Designing an antibody against a Hymenobacter substrate-binding protein

The target is a substrate-binding domain-containing protein from Hymenobacter, possibly just one domain of it: MATPGRQDADLVYGGAEYMLTQTALAHPGLVDEASRTSLYARESAVLVRTGNPLHIKRLEDLTKEGVRLLDVNGAGQMGMTEDMARTPALIANLQHNTRTSVKTSAEAVALWQQQPQGYDAWITYASWQPRLPGSALVRLPRAQRVSRGTPIALTQRTTQAATARQFVAFLKSAEGHAIFRRNGWE

The starting antibody Fv is: VH: QVHLVQSGSELKKPGASVKVSCKASGYTLTNQLIKWVRQAPGQGLEWMGWISMKNGATAYAQGFTGRFVFSLDTSVDTAFLEISSLKTEDTGIYYCATPLHNKLTLDNPEPKEKSVWGRGTLVTVSS VL: QSVLTQPPSASGTPGQSVNISCSGSSSNIEKNFVYWYQQLPGTAPKLLIYRNNERESGVPDRFSGSKSDTSASLAISGLRSEDEADYYCATHDSTSNEFLFGGGTKLTVL

The two are predicted to dock like this:
Amino acid sequence: MATPGRQDADLVYGGAEYMLTQTALAHPGLVDEASRTSLYARESAVLVRTGNPLHIKRLEDLTKEGVRLLDVNGAGQMGMTEDMARTPALIANLQHNTRTSVKTSAEAVALWQQQPQGYDAWITYASWQPRLPGSALVRLPRAQRVSRGTPIALTQRTTQAATARQFVAFLKSAEGHAIFRRNGWE
Amino acid sequence: QVHLVQSGSELKKPGASVKVSCKASGYTLTNQLIKWVRQAPGQGLEWMGWISMKNGATAYAQGFTGRFVFSLDTSVDTAFLEISSLKTEDTGIYYCATPLHNKLTLDNPEPKEKSVWGRGTLVTVSS
Amino acid sequence: QSVLTQPPSASGTPGQSVNISCSGSSSNIEKNFVYWYQQLPGTAPKLLIYRNNERESGVPDRFSGSKSDTSASLAISGLRSEDEADYYCATHDSTSNEFLFGGGTKLTVL
């Protein structure tokens, strides 16, 4: 989870573009918007149990009565399920089948692992599948995919701007990108 | 503890309209779907579709597009089925039900999933 | 239309076991959860089994459900006279996006 910036920080970042925008609105003068850039994106997908026993191929397949959905509606995933679904009928069905909605991916991981019969599917980022034993990845049709970037910016009051820019450049380098890919970014 | 209370029997002539109500008692229908099921005399169950109590979205089974309209009044936790231009073949018992409820609650840490049915409303259409 | 096919009737004697079958297809029973409903004469349906083989609260363990490929079965062991009812299988159909009931099976306890 991204940590919102502080007035004594040199950099601010968020798990999605709206998080950094919210931080900037809540703290006028904190964010140097001209320095704002996007690091790496994460694409939405559905995680299912190994073997995909419910034969999920698209979001509509998650509307089957009795499906136990796990949802994260916070941090970088706030509103993601609704954006993926797009229509009121599909949103209503997915909300009905959502057994638990948590604020963070860490909470979702704990539930998924602690309750192997408690959840049939988890709407999240594709990058989570390799780190979740007992799961399989379902790539959705293109129209049902959402991609969220990871923004970063300097603070207006930084006294370390040159160093901060070098760090951002490192994060955007091939070496930095490899670190992000190991941790589940695209 | 949750009950779906349906309105009473209706006797109608062909061409009239009827509006059946389904009120939640002892539980709010927020975030619930209400499904409607028909049973003609001596026949099996037919799924008619559903309405979302949260946002009013509907879906109708193919045989129930047209003269059948689902609606809701969230201020009194009530779903409605209206049938227009009644035909004699509309005679039957109309049930409302919640689909399988799968949410955990803090009140019940060992919840079993439930589906609640109303007692049904008999609609008789005869000339 | 009997997309989900059940025998129209079944019978048994008290204490014995009975199975009620439900035949469907790859677009419904194979891919989706099967439900079983009991309807006593003059009453609303009551859910017995959901998610193929899970019992709703208050349903005795002598009721059990199973499925294989495109077929499902409700087993009732230790048959009692109060089990005399109509029994319906049900499931979602992924092609039509509709919830389907089987035609129903009238169980008689002799």

All structures and binding changes here come from computation, not experiment.

1. The first candidate combines H:Q32N, H:P109T, H:E113D and L:T95I (H: and L: mark the antibody's heavy and light chains, each numbered sequentially; unprefixed residues are the target's). H:Gln32 grazes His96, H:Glu113 forms a salt bridge with Arg68, and the other two make no steady contact. Computed binding goes up, and all four substitutions are kept. H:Asn32 packs against His96, H:Asp113 preserves the bridge, and L:Phe99 now meets Glu65. The shorter asparagine may fit better, though no single substitution can be credited.

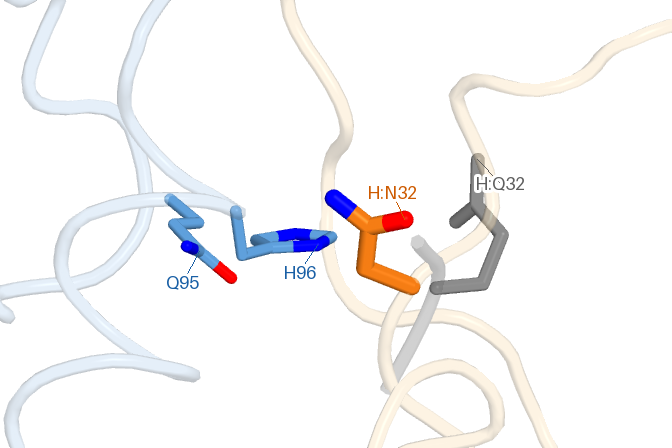
H:Q32N beside Gln95 and His96, with the old side chain gray, the new one orange and target residues blue. Dashes in these pictures mark polar contacts in a single prediction; the description keeps to bonds found in a majority of the models.

2. Next come H:K54H, H:K103N, H:L104Q and L:S94D. H:Lys103 hydrogen-bonds to the backbone of Gln95 and Thr98 and rests on His96, while H:Lys54, H:Leu104 and L:Ser94 brush Gln95, Arg99 and Lys64, respectively. Computed binding drops sharply, and the set is discarded. No reliable pose emerges, but asparagine may be too short to replace the lysine's backbone bonds.

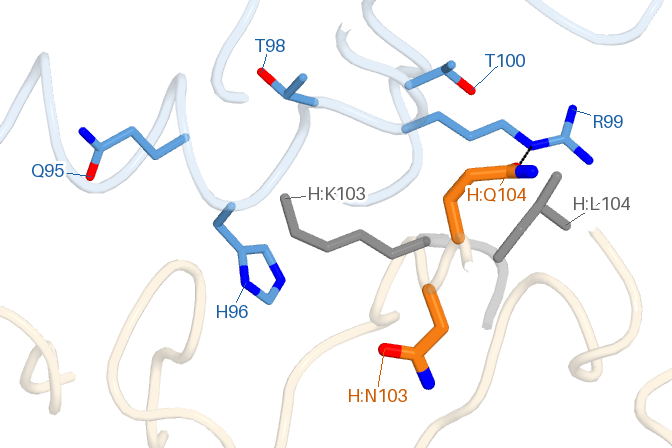
H:L104Q and H:K103N near Gln95, His96, Thr98 and Arg99.

3. This candidate carries H:T30R, H:L104I, L:Y50F and L:R51L. L:Arg51 bonds to the Gly66 backbone, pairs with Asp120 and lies against Arg68 despite their like charges. H:Leu104 grazes Arg99, L:Tyr50 grazes Arg68, and H:Thr30 has no steady partner. The set is predicted to impair binding severely and is dropped. The pose is uncertain, but leucine cannot supply the arginine's polar bonds, a plausible cause.

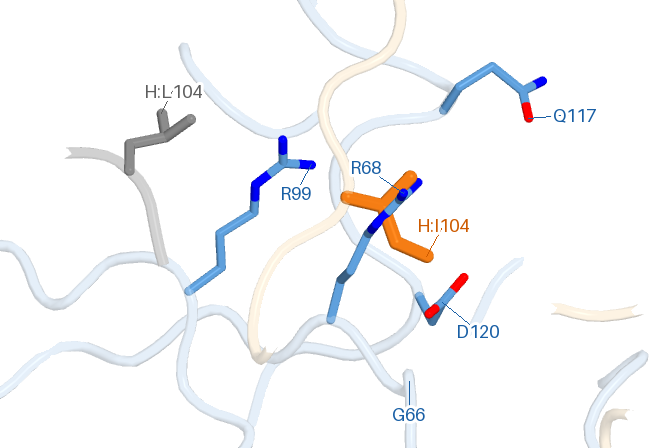
H:L104I laid onto the earlier design's pose, with Arg68, Arg99 and Asp120.

4. Here the substitutions are H:A57V, H:L104D, L:F33I and L:Y35F. H:Ala57 packs on Pro88 and Ala89, H:Leu104 skims Arg99, L:Phe33 covers Leu54, Gly66 and Val67, and L:Tyr35 bonds to the backbone of Glu65 and Gly66. Computed binding goes down, so none stays. H:Val57 and L:Ile33 keep the same partners, while H:Asp104 finds none. L:Phe35 lacks the hydroxyl for those backbone bonds, which may explain the decline, along with bonds lost at Pro88 and Thr98.

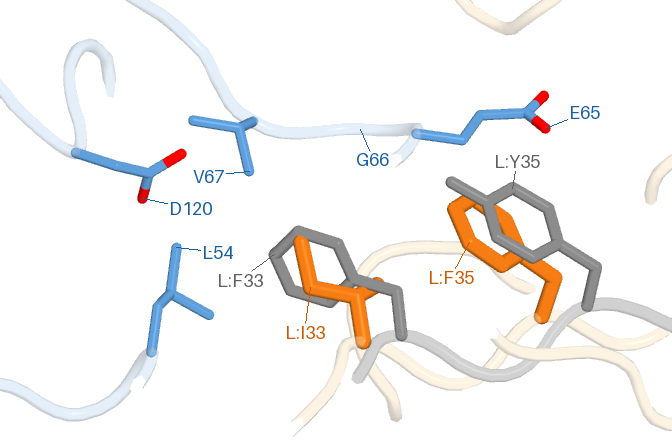
L:F33I and L:Y35F beside Leu54, Glu65, Gly66 and Val67.

5. H:S52P, H:K54G, H:L104Y and L:Y35N arrive together. The heavy-chain residues lightly touch Ala92, Gln95 and Arg99, in that order, while L:Tyr35 holds the Glu65–Gly66 backbone. The combination is predicted to be very harmful and is set aside. With no dependable pose, we can only suspect that asparagine falls short of that backbone, or that proline and glycine reshape CDR-H2.

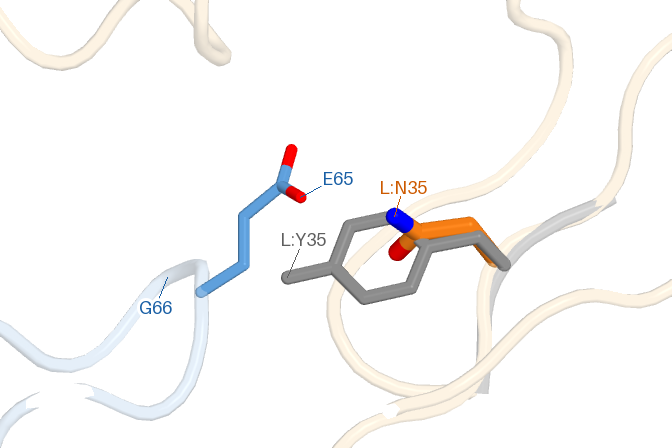
L:Y35N laid onto the earlier design's pose, beside Glu65 and Gly66.

6. Now L:S94D is tried alone, replacing a serine that just reaches Lys64. Computed binding falls, and the serine stays. The aspartate does form a salt bridge with Lys64, but the pairing may not repay the cost of pulling water away from the charges.

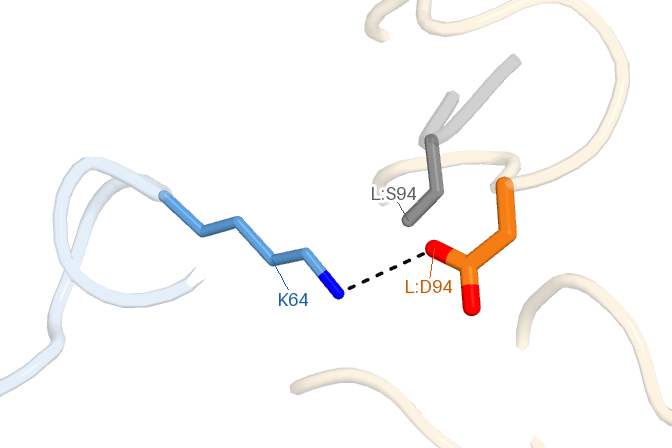
L:S94D next to Lys64.

7. L:S94E puts a longer acid in place of that same serine beside Lys64. It is predicted to impair binding and is not kept. Glutamate bridges to Lys64 but also approaches the negative Asp61, and heavy-chain contacts with Pro88, Ala89 and His96 are lost. Taken together, the two acids suggest that negative charge suits this spot poorly.

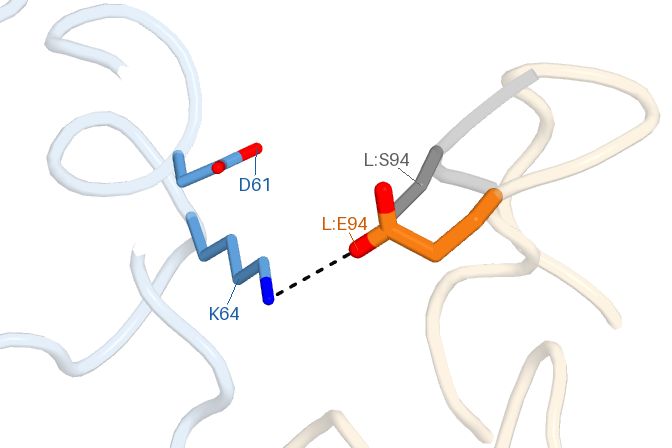
L:S94E with Asp61 and Lys64.

8. The next candidate has H:N32S, H:A57W, H:H101S and L:Y50L. H:Asn32 packs on His96 and H:Ala57 on Pro88 and Ala89, while H:His101 and L:Tyr50 brush His96 and Arg68, respectively. Computed binding goes far down, leaving the best design so far unchanged. The complex cannot be placed with confidence, though tryptophan may be too bulky where alanine meets the target's helix.

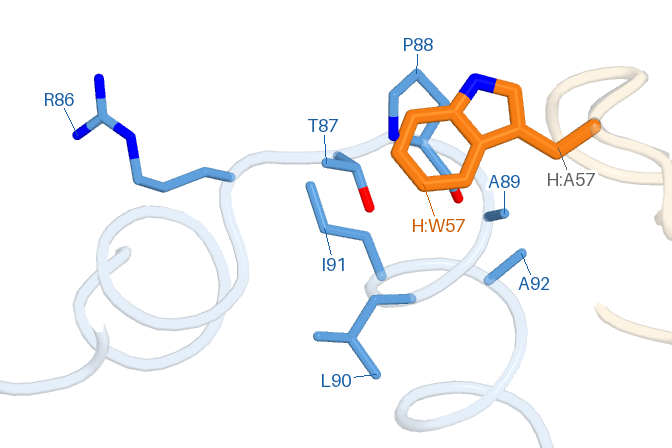
H:A57W laid onto the earlier design's pose, near Pro88, Ala89 and Ala92.

9. H:P99Y replaces a CDR-H3 proline that sits against Glu65 and His96. It is predicted to improve binding and joins the best design so far. The tyrosine packs on Glu65 and Gly66, and its backbone bonds to His96. H:Leu100 gives up its contacts there, while H:His101 settles against Gly66 and Arg68 and bonds to the Val67 backbone. Removing proline frees a backbone NH and probably lets the loop reseat itself.

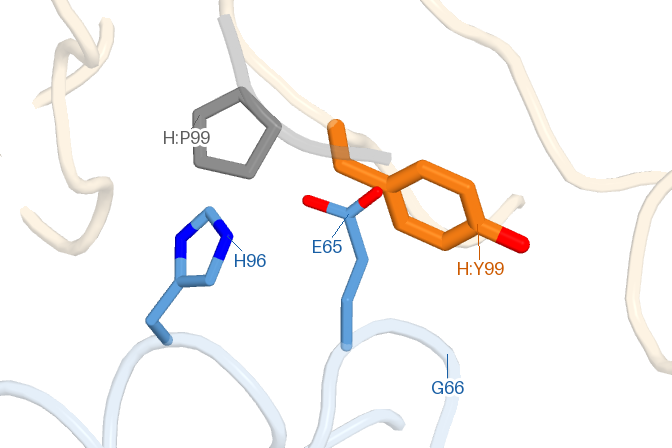
H:P99Y among Glu65, Gly66 and His96.

10. L:H92E swaps out a histidine resting on Lys64. Computed binding is essentially unchanged, and the histidine is retained. Glutamate keeps the packing and bonds to the Glu65 backbone, while H:Asp113 gains a bridge to Arg99. Losses elsewhere, including the bond from H:Tyr99 to His96, seem to cancel these gains.

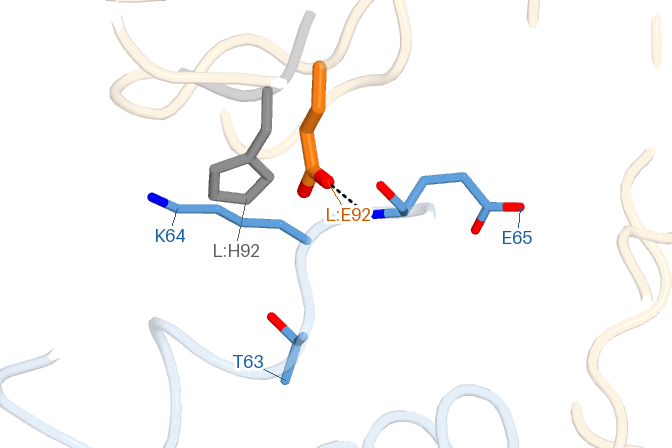
L:H92E beside Thr63, Lys64 and Glu65.

11. This candidate brings H:N32D, H:N55D, H:N102A and L:Y35F. The three asparagines hydrogen-bond, respectively, to His96, to the Pro88 backbone and, through the main chain, to Arg99; L:Tyr35 grips the Glu65–Gly66 backbone. The set is predicted to be harmful and is left behind. H:Ala102 keeps its main-chain bond, but the other three lose theirs. Aspartate and phenylalanine lack the original side-chain donors, which probably outweighs a new bond from H:Lys54 to Gln95.

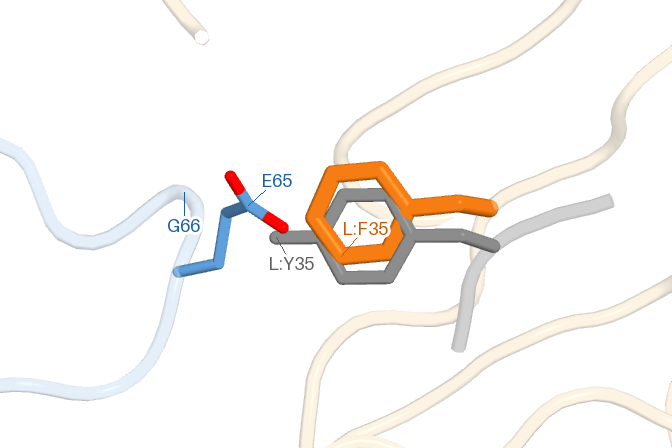
L:Y35F beside Glu65 and Gly66.

12. H:L33P, H:Y99W, L:E30V and L:F33A are tested together. H:Leu33 packs on Ala92, Asn93 and His96, and like H:Tyr99 it bonds to His96 through its backbone. L:Phe33 covers Leu54, Gly66 and Val67, and L:Glu30 grazes His55. Computed binding plunges, and nothing is carried forward. No convincing pose remains; proline's missing NH and alanine's small surface are both possible causes.

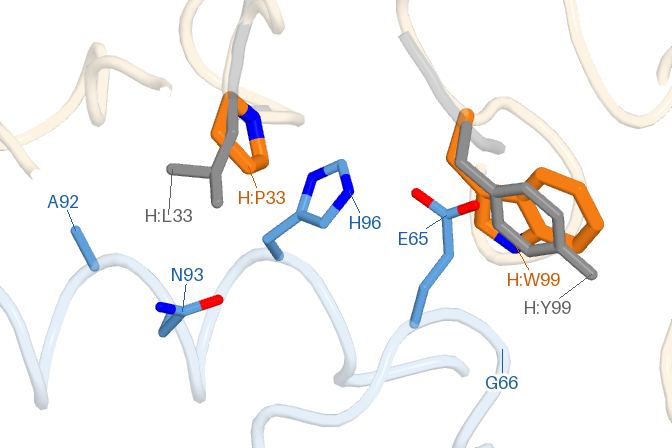
H:L33P and H:Y99W laid onto the earlier design's pose, near Glu65, Asn93 and His96.

13. Next are H:N31D, H:L104I, H:L106V and L:F99Y. H:Asn31 skims Gln95 and His96, and L:Phe99 packs on Glu65. H:Leu104 now nestles among Arg99, Gln115, Gly118 and Tyr119, with H:Leu106 against Ala110, Leu111 and Gln114. The set is predicted to be helpful and is adopted. L:Tyr99 adds a hydrogen bond to Glu65, H:Pro111 meets Arg68 and Gly118, and H:Asp31 stays peripheral. The new hydroxyl may contribute, but since H:Ile104 and H:Val106 largely let go, contacts only partly explain the gain.

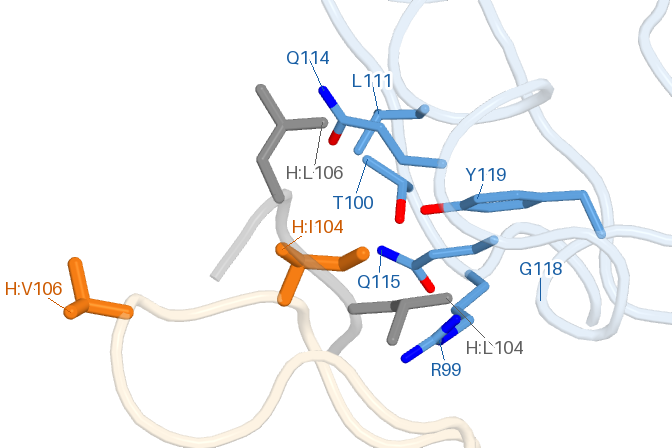
H:L104I and H:L106V near Arg99, Leu111, Gln115 and Tyr119.

14. This candidate combines H:L33P, H:K35Y, H:Y99W and L:R51K. H:Leu33 and H:Tyr99 both bond to His96, H:Lys35 pairs with Glu65, and L:Arg51 links Gly66 and Asp120. It is predicted to impair binding heavily and is rejected. The pose is again unreliable. Losing the Glu65 salt bridge could matter, as could the proline and tryptophan shared with candidate 12.

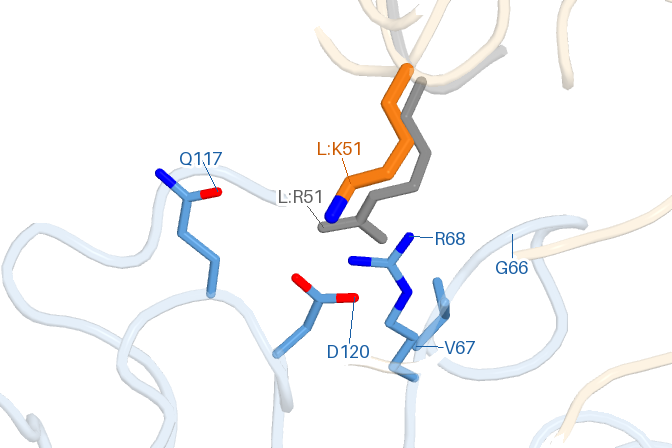
L:R51K laid onto the earlier design's pose, near Gly66, Arg68 and Asp120.

The best design overall is candidate 13, which includes the substitutions from candidates 1 and 9. It has a confidently modelled interface and far better predicted binding than the start: VH: QVHLVQSGSELKKPGASVKVSCKASGYTLTDNLIKWVRQAPGQGLEWMGWISMKNGATAYAQGFTGRFVFSLDTSVDTAFLEISSLKTEDTGIYYCATYLHNKITVDNTEPKDKSVWGRGTLVTVSS VL: QSVLTQPPSASGTPGQSVNISCSGSSSNIEKNFVYWYQQLPGTAPKLLIYRNNERESGVPDRFSGSKSDTSASLAISGLRSEDEADYYCATHDSISNEYLFGGGTKLTVL

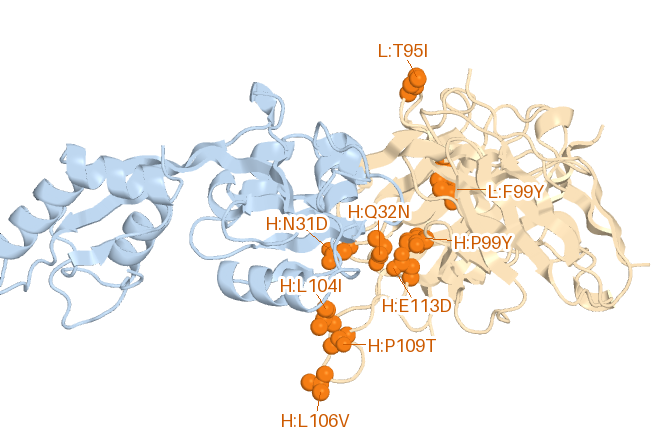
The final complex, with the target pale blue, the antibody pale orange and side chains that differ from the start as orange spheres.

The predictions favor a binder that grips the target's Lys64–Arg68 stretch and the helix around His96. Glu65 is served by a positive H:Lys35, the ring of H:Tyr99 and the hydroxyl of L:Tyr99, while donors at L:Tyr35 and L:Arg51 hold the neighboring backbone. Arg68 pairs with an acid at H:113, and Asp120 with L:Arg51. L:Phe33 provides hydrophobic cover for Leu54 and Val67. Along the helix, the favored arrangement has donor amides at H:32 and H:55, leucine at H:33 and a small residue at H:57.

The clearest single lessons are to prefer tyrosine over proline at H:99 and to avoid acids at L:94. On weaker evidence from combined substitutions, the predictions also discourage removing the L:Tyr35 hydroxyl, replacing L:Arg51, or introducing proline at H:33 or tryptophan at H:57 or H:99.